The target is a bacterial YcfA family protein, or possibly one domain of it: MPKLKRLSGREVVVFCEQYDFKVSRQKGSHINLTRLASGNKQVVTIPNHKEIDRGTLHNIFKKLLSFISETELRKFFYTGN

Our starting nanobody, numbered sequentially like the target, is: QVQLVESGGALVQPGGSLRLSCAASGFIVSDNAMRWYRQAPGKEREWVATILYNPDIIAYEDSVKGRFTISRDDARNTVYLQMNSLKPEDTAVYYCAKRISSSSSGPIEYSWGQGTQVTVSS

Predicted complex (target, then binder):
């Protein structure tokens, strides 16, 4: 059964960069990512933690569903078993 | 024209170390996210490590954390992968990669080097 992975903020940031999100601001405990898609500015804020809280990570996953295909997100965020 | 040339792969014993190099031309390494991938026989390429244009942002695949270190030398336009405490499961062809296109609905396209073979066997 697929389980939500334990991911760091940096792992999420480098994943999102593959989909043209750029680091627009890095402040202490948070990294802001922005992408311009079809004239729309898309913004995601990632906690810069060694392990993101599970509830927070799930909320990031749900936010990203608006921007990145579910297939690619599940491959990254969830285990394959 | 984008070119990536990996080198430094070798046969080593378990517990050994290797440093891989990725010499880049046709673009500036420090302006790009640079990635290492690897491909074991019969498997798909898997992500290993990334260093962003902001060099403070580095990430590793779980199985290599604490053993591998990605870095770059901007003056030489070269990316490195220092591999310590090597294990047989690290045996693979290692590729350096640069993203050349992507979109929210399209496939991610990479420019790849030809790869360098790392073999870890007792």
């Amino acid at each position: 059964m697929p389980k939500l992975k334990r991911l760091s903020g940096r792992e999420v940031v480098v994943f999102c960069e593959q989909y043209d999100f750029k680091v627009s601001r890095q402040k202490g405990s948070h990294i802001n990512l922005t992408r311009l898609a079809s004239g729309n500015k898309q913004v995601v804020t990632i906690p810069n933690h060694k392990e993101i809280d599970r509830g927070t990570l799930h909320n990031i996953f749900k936010k990203l569903l608006s921007f990145i295909s579910e297939t690619e997100l599940r491959k990254f965020f969830y285990t394959g078993n | 024209q984008v070119q990536l040339v990996e080198s430094g792969g070798a046969l080593v014993q378990p517990g050994g170390s290797l440093r891989l190099s990725c010499a880049a031309s046709g673009f500036i390494v420090s302006d790009n996210a640079m990635r290492w991938y690897r491909q074991a026989p019969g498997k798909e390429r898997e992500w290993v490590a990334t260093i962003l244009y902001n060099p403070d942002i580095i990430a590793y695949e779980d199985s290599v954390k604490g053993r591998f270190t990605i870095s770059r030398d901007d003056a030489r336009n070269t990316v490195y992968l220092q591999m310590n405490s090597l294990k047989p499961e690290d045996t693979a062809v290692y590729y350096c990669a640069k993203r050349i296109s992507s979109s929210s609905s399209g496939p991610i396209e990479y420019s790849w080097g030809q790869g360098t073979q790392v073999t870890v066997s007792s």

Every effect comes from comparing predicted interfaces, so structures and outcomes alike are computed rather than measured.

We begin with I58L and I108E in the nanobody, and this mutant is a far poorer predicted binder. I58 only grazes target R10, whereas I108, in CDR3, rests against target Q18 and Y19. Putting a charge into that packed site is the likelier problem, but the mutant has no reliable pose to inspect.

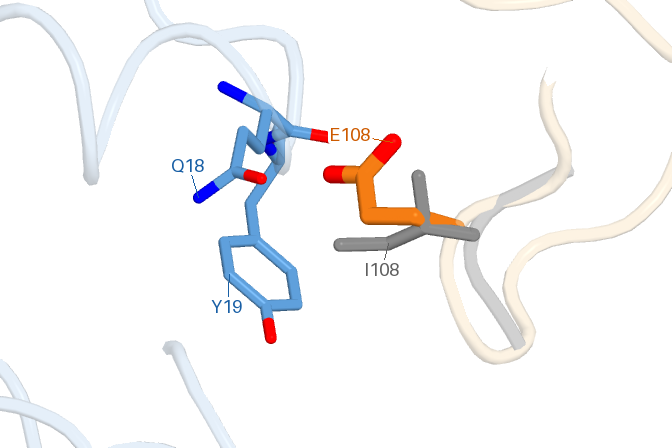
I108E is laid onto the earlier pose, with the old side chain gray, the new one orange, and target Q18 and Y19 blue. The close-ups each come from a single predicted structure, whose polar contacts are dashed; a bond that most other predictions lack is treated as absent in the text.

Next, A59E with I108Y is strongly disfavored by the calculation. In CDR2, the small A59 sits against target R10, E11 and V14, where a glutamate might crowd the surface and repel E11. Tyrosine may also be too bulky at 108, and we cannot separate the two effects.

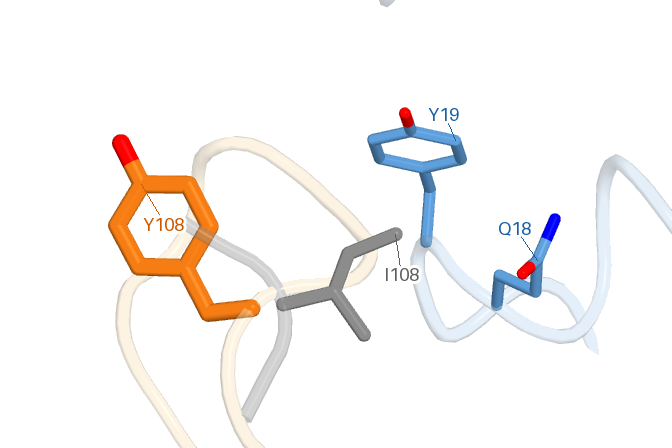
I108Y is overlaid on the earlier pose beside target Q18 and Y19.

Combining Y53E with R99A is predicted to weaken binding greatly. Y53 hydrogen-bonds to the backbone of target V23. R99, in CDR3, forms salt bridges with target E17 and D20, bonds to the E17 backbone and lies against Q18. The mutant's pose is uncertain, but alanine cannot supply those polar interactions.

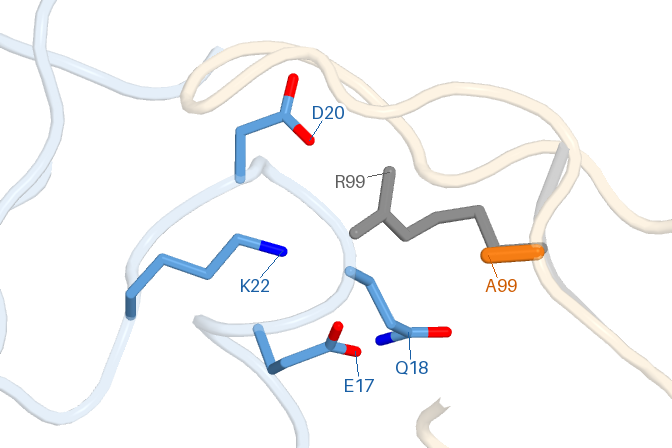
R99A is placed on the earlier pose among target E17, Q18, D20 and K22.

Now pair Y53E with I28T, and the modelled interface improves. Position 28 makes no steady contact in either form. E53 gives up the bond to target V23 for a salt bridge with K22, which plausibly outweighs its closeness to the acidic E17. This also points to R99A as the trouble in the previous mutant. Both replacements enter the current lead, our best design so far.

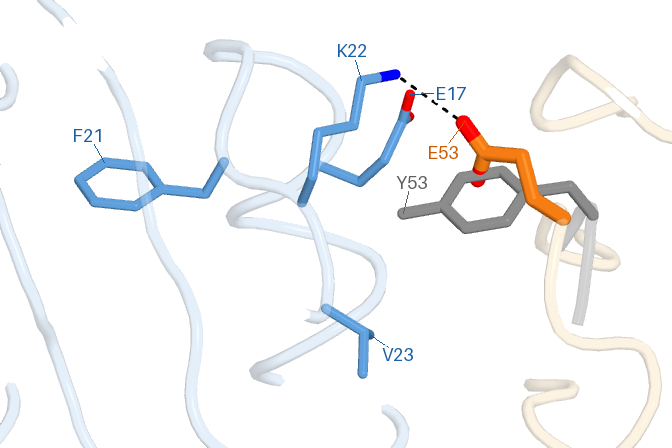
Y53E is shown with target E17, F21, K22 and V23.

On that background, T50L with R99K gives a much poorer predicted binder, with no dependable pose. T50, in CDR2, touches target V14, and leucine may need more room than it finds there. Lysine keeps the charge at 99 but changes its reach toward target E17 and D20. Either could be responsible.

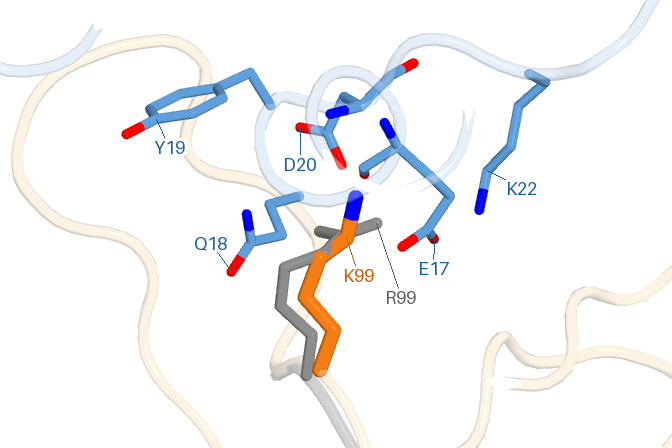
R99K is superimposed on the earlier pose near target E17, Q18, Y19, D20 and K22.

With L52F and D56Y, both in CDR2, the modelled interface deteriorates sharply. In the current lead, L52 nestles against target V14 and E17, and the D56 backbone hydrogen-bonds to target R10. Either new aromatic ring might disturb how this loop lies on the helix.

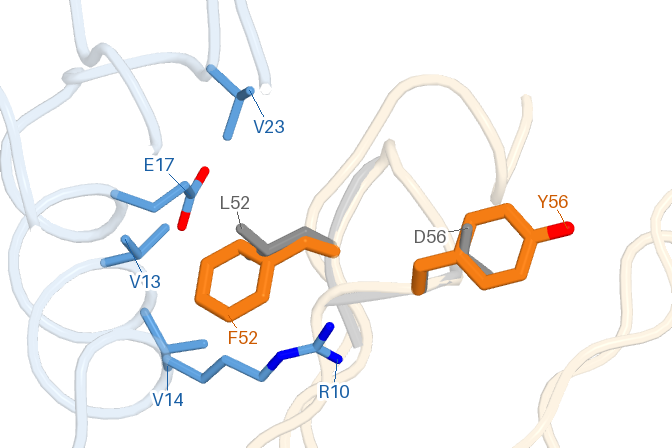
L52F and D56Y are laid onto the earlier pose with target R10, V13, V14, E17 and V23.

What about L52F alone? It too is heavily disfavored by the calculation, so this replacement is enough to do the damage. Both side chains are hydrophobic, which suggests that shape is the issue: the space beside target V14 and E17 seems to fit a branched leucine better than a broad, flat ring.

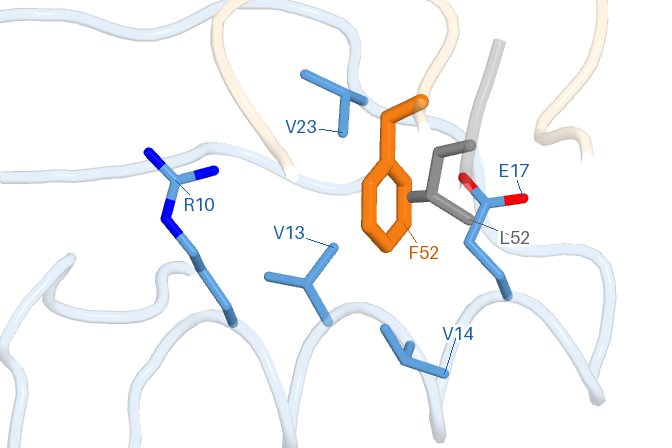
L52F appears beside target R10, V13, V14, E17 and V23.

Further along CDR2, N54M is predicted to weaken binding. The asparagine hydrogen-bonds to target Q26, while methionine finds no steady partner. The nanobody also loses the A33 contact with target E17 and the R99 bond to that residue's backbone. New backbone bonds from S104 and S105 to target R35 and S69 apparently do not compensate.

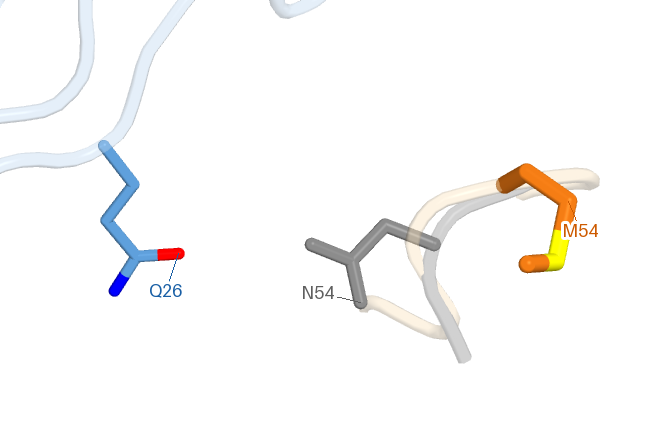
N54M is drawn with target Q26.

The calculation strongly disfavors the next mutant, R35W with Y110F. The nanobody's own R35, in CDR1, forms a salt bridge with target E17, and Y110 hydrogen-bonds to target Q18. These replacements remove the charge and the hydroxyl together, so we cannot say which loss matters more.

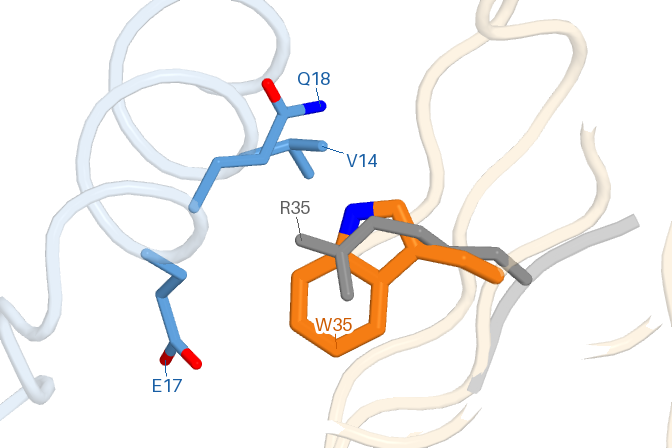
Nanobody R35W is shown with target V14, E17 and Q18.

R99H by itself makes a far poorer predicted binder, which cannot be placed with confidence. Histidine is shorter than arginine and mostly uncharged at neutral pH, so it probably cannot maintain the salt bridges to target E17 and D20.

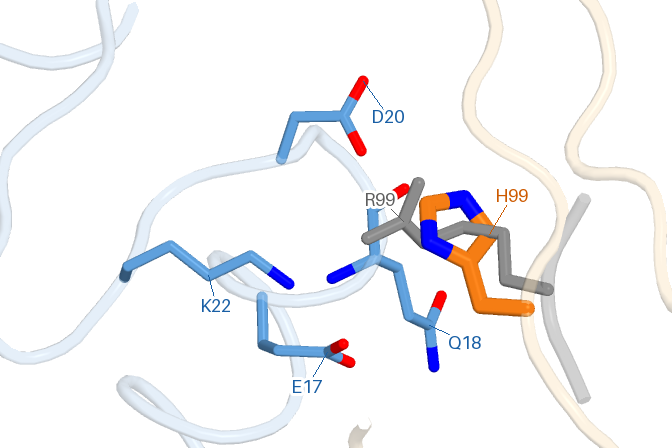
R99H appears among target E17, Q18, D20 and K22.

When we combine A59Y with S104T, the modelled interface deteriorates severely. A59 lies against target E11 and V14, while S104 shares a backbone-to-backbone bond with target S69. Threonine could in principle keep that bond, so crowding at 59 is my suspicion, although neither replacement is tested alone.

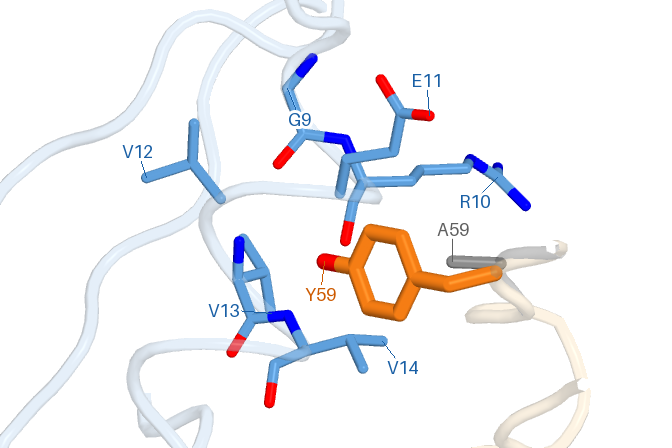
A59Y is overlaid on the earlier pose along target G9 through V14.

I57L together with S105W is predicted to weaken binding substantially. I57 contacts target V23, and S105 just brushes target S69. One replacement shifts a branch point and the other adds a large ring to CDR3. Without a trustworthy pose, these contacts do not explain so large a loss.

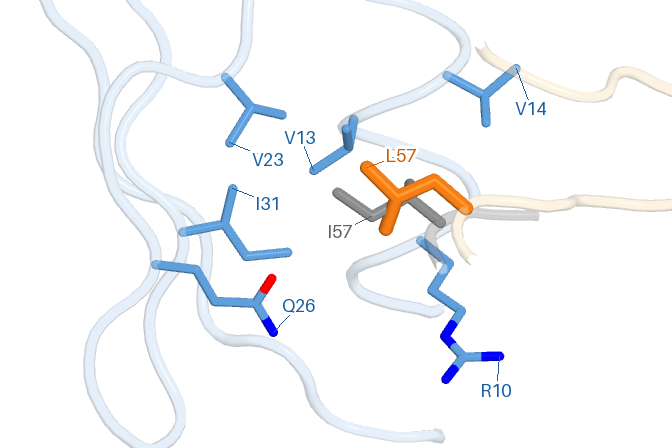
I57L is shown with target R10, V13, V14, V23, Q26 and I31.

Back in CDR1, A33I is strongly disfavored by the calculation. The alanine methyl sits against target E17, the same glutamate that the nanobody's R35 and R99 engage. A larger, branched side chain may well intrude on that charged cluster.

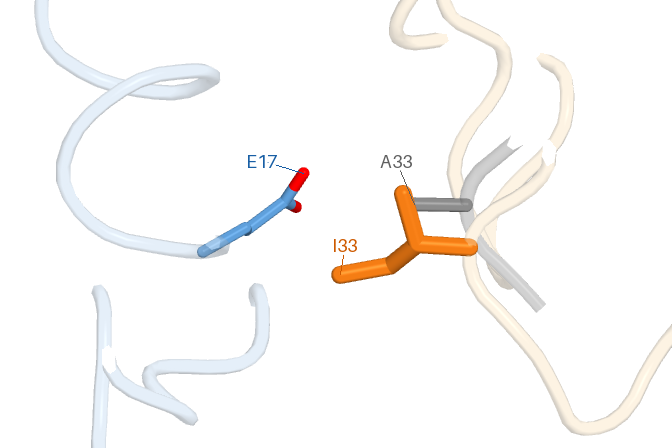
A33I is drawn beside target E17.

Now take R99K with S104Q: this mutant is a better predicted binder. K99 loses arginine's salt bridges, but bonds to the backbones of target E17 and Q18 and is no longer close to the positive K22. Q104 trades the bond to target S69 for hydrogen bonds with target D20, R35 and the L36 backbone, and lies against D20, R35 and A37. Meanwhile, S105 picks up the S69 backbone bond.

Glutamine's longer reach plausibly helps, though the credit belongs to the pair. Lysine is tolerated here, which casts suspicion on T50L in the earlier pairing. R99K and S104Q both join the current lead.

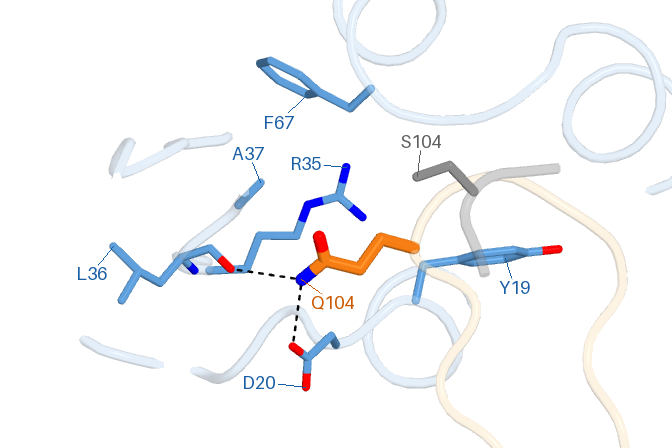
S104Q is shown with target Y19, D20, R35, L36, A37 and F67.

Adding S105I and Y110I makes the modelled interface deteriorate. Position 105 keeps its backbone bonds to target S69 but no longer touches I68. At 110, isoleucine loses tyrosine's hydrogen bond to target Q18 and makes no steady contact instead. That missing bond may contribute, along with packing lost elsewhere on target R10, E11 and Q18.

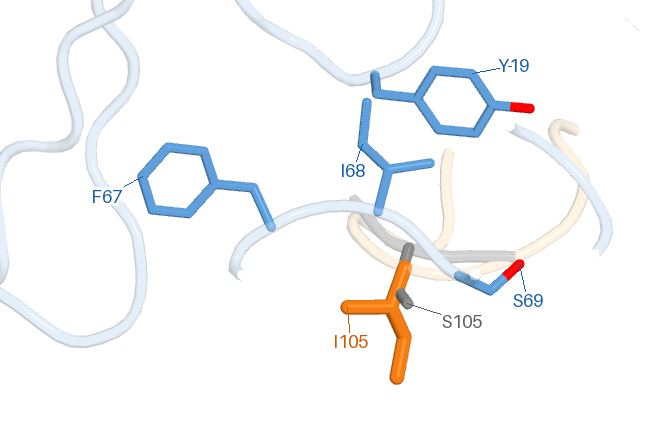
S105I appears with target Y19, F67, I68 and S69.

P107T leaves predicted binding essentially unchanged. Proline leans on target E72, whereas threonine has no steady partner. Elsewhere, some packing disappears as K99 gains a salt bridge to target E17 and S102 a hydrogen bond to target D20. The changes seem to cancel, and the current lead keeps P107.

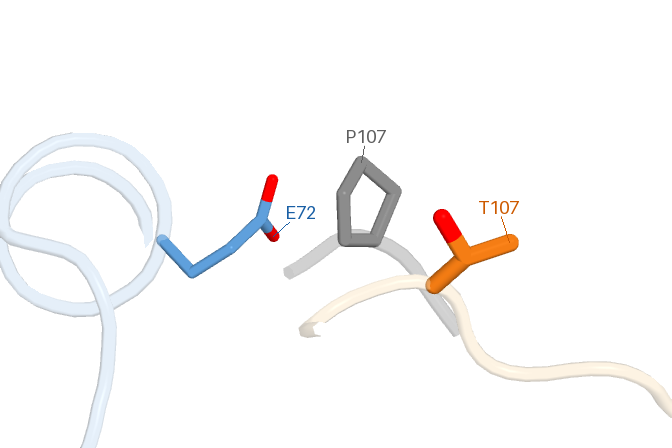
P107T is drawn next to target E72.

At the neighboring position, I108P is predicted to strengthen binding. Proline rests on target Q18 and Y19, just as isoleucine does. A33 regains its contact with target E17, and K99 forms a salt bridge there, though it nears target K22 and loses its bond to the Q18 backbone. The local contacts do not explain the gain; perhaps the compact ring holds CDR3 in a suitable shape. This replacement is kept.

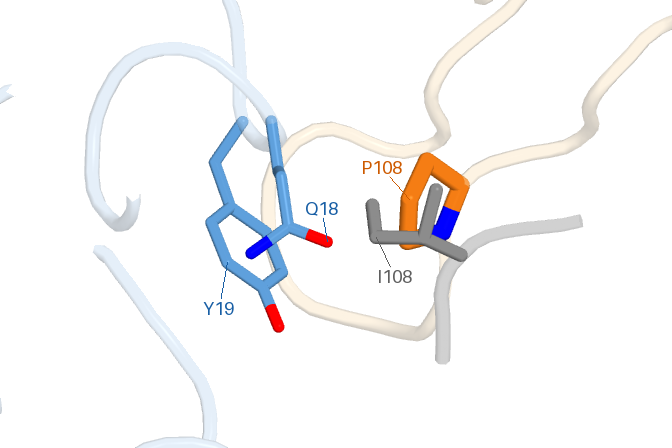
I108P is shown against target Q18 and Y19.

The best design in the series therefore carries I28T, Y53E, R99K, S104Q and I108P, and is a far better predicted binder than the start. Its sequence is: QVQLVESGGALVQPGGSLRLSCAASGFTVSDNAMRWYRQAPGKEREWVATILENPDIIAYEDSVKGRFTISRDDARNTVYLQMNSLKPEDTAVYYCAKKISSSQSGPPEYSWGQGTQVTVSS

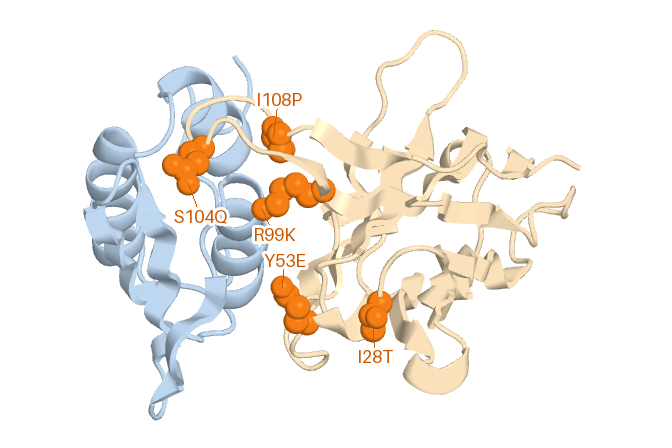
The whole final complex shows the target in pale blue and the nanobody in pale orange, with side chains that differ from the start as orange spheres.

So what does this target want? The predictions favor a close fit around its helix bearing V14, E17 and Q18. The nanobody's W47, T50 and L52 cover V14, with small alanines at 33 and 59 nearby. Target E17 and D20 suit long, positive side chains: arginine at nanobody position 35, and arginine or lysine at 99. Around that core, the favored designs offer a glutamate at 53 for target K22, and hydrogen-bonding side chains at 54, 104 and 110 for target Q26, D20 and Q18, respectively. At 108, proline fares best of the residues tried.

The clearest things to avoid, each disfavored on its own, are extra bulk at 33 or 52, histidine at 99 and methionine at 54. Enlarging 50 or 59, putting glutamate or tyrosine at 108, and removing the charge at 35 or the hydroxyl at 110 also look risky, although those predictions rest on paired replacements.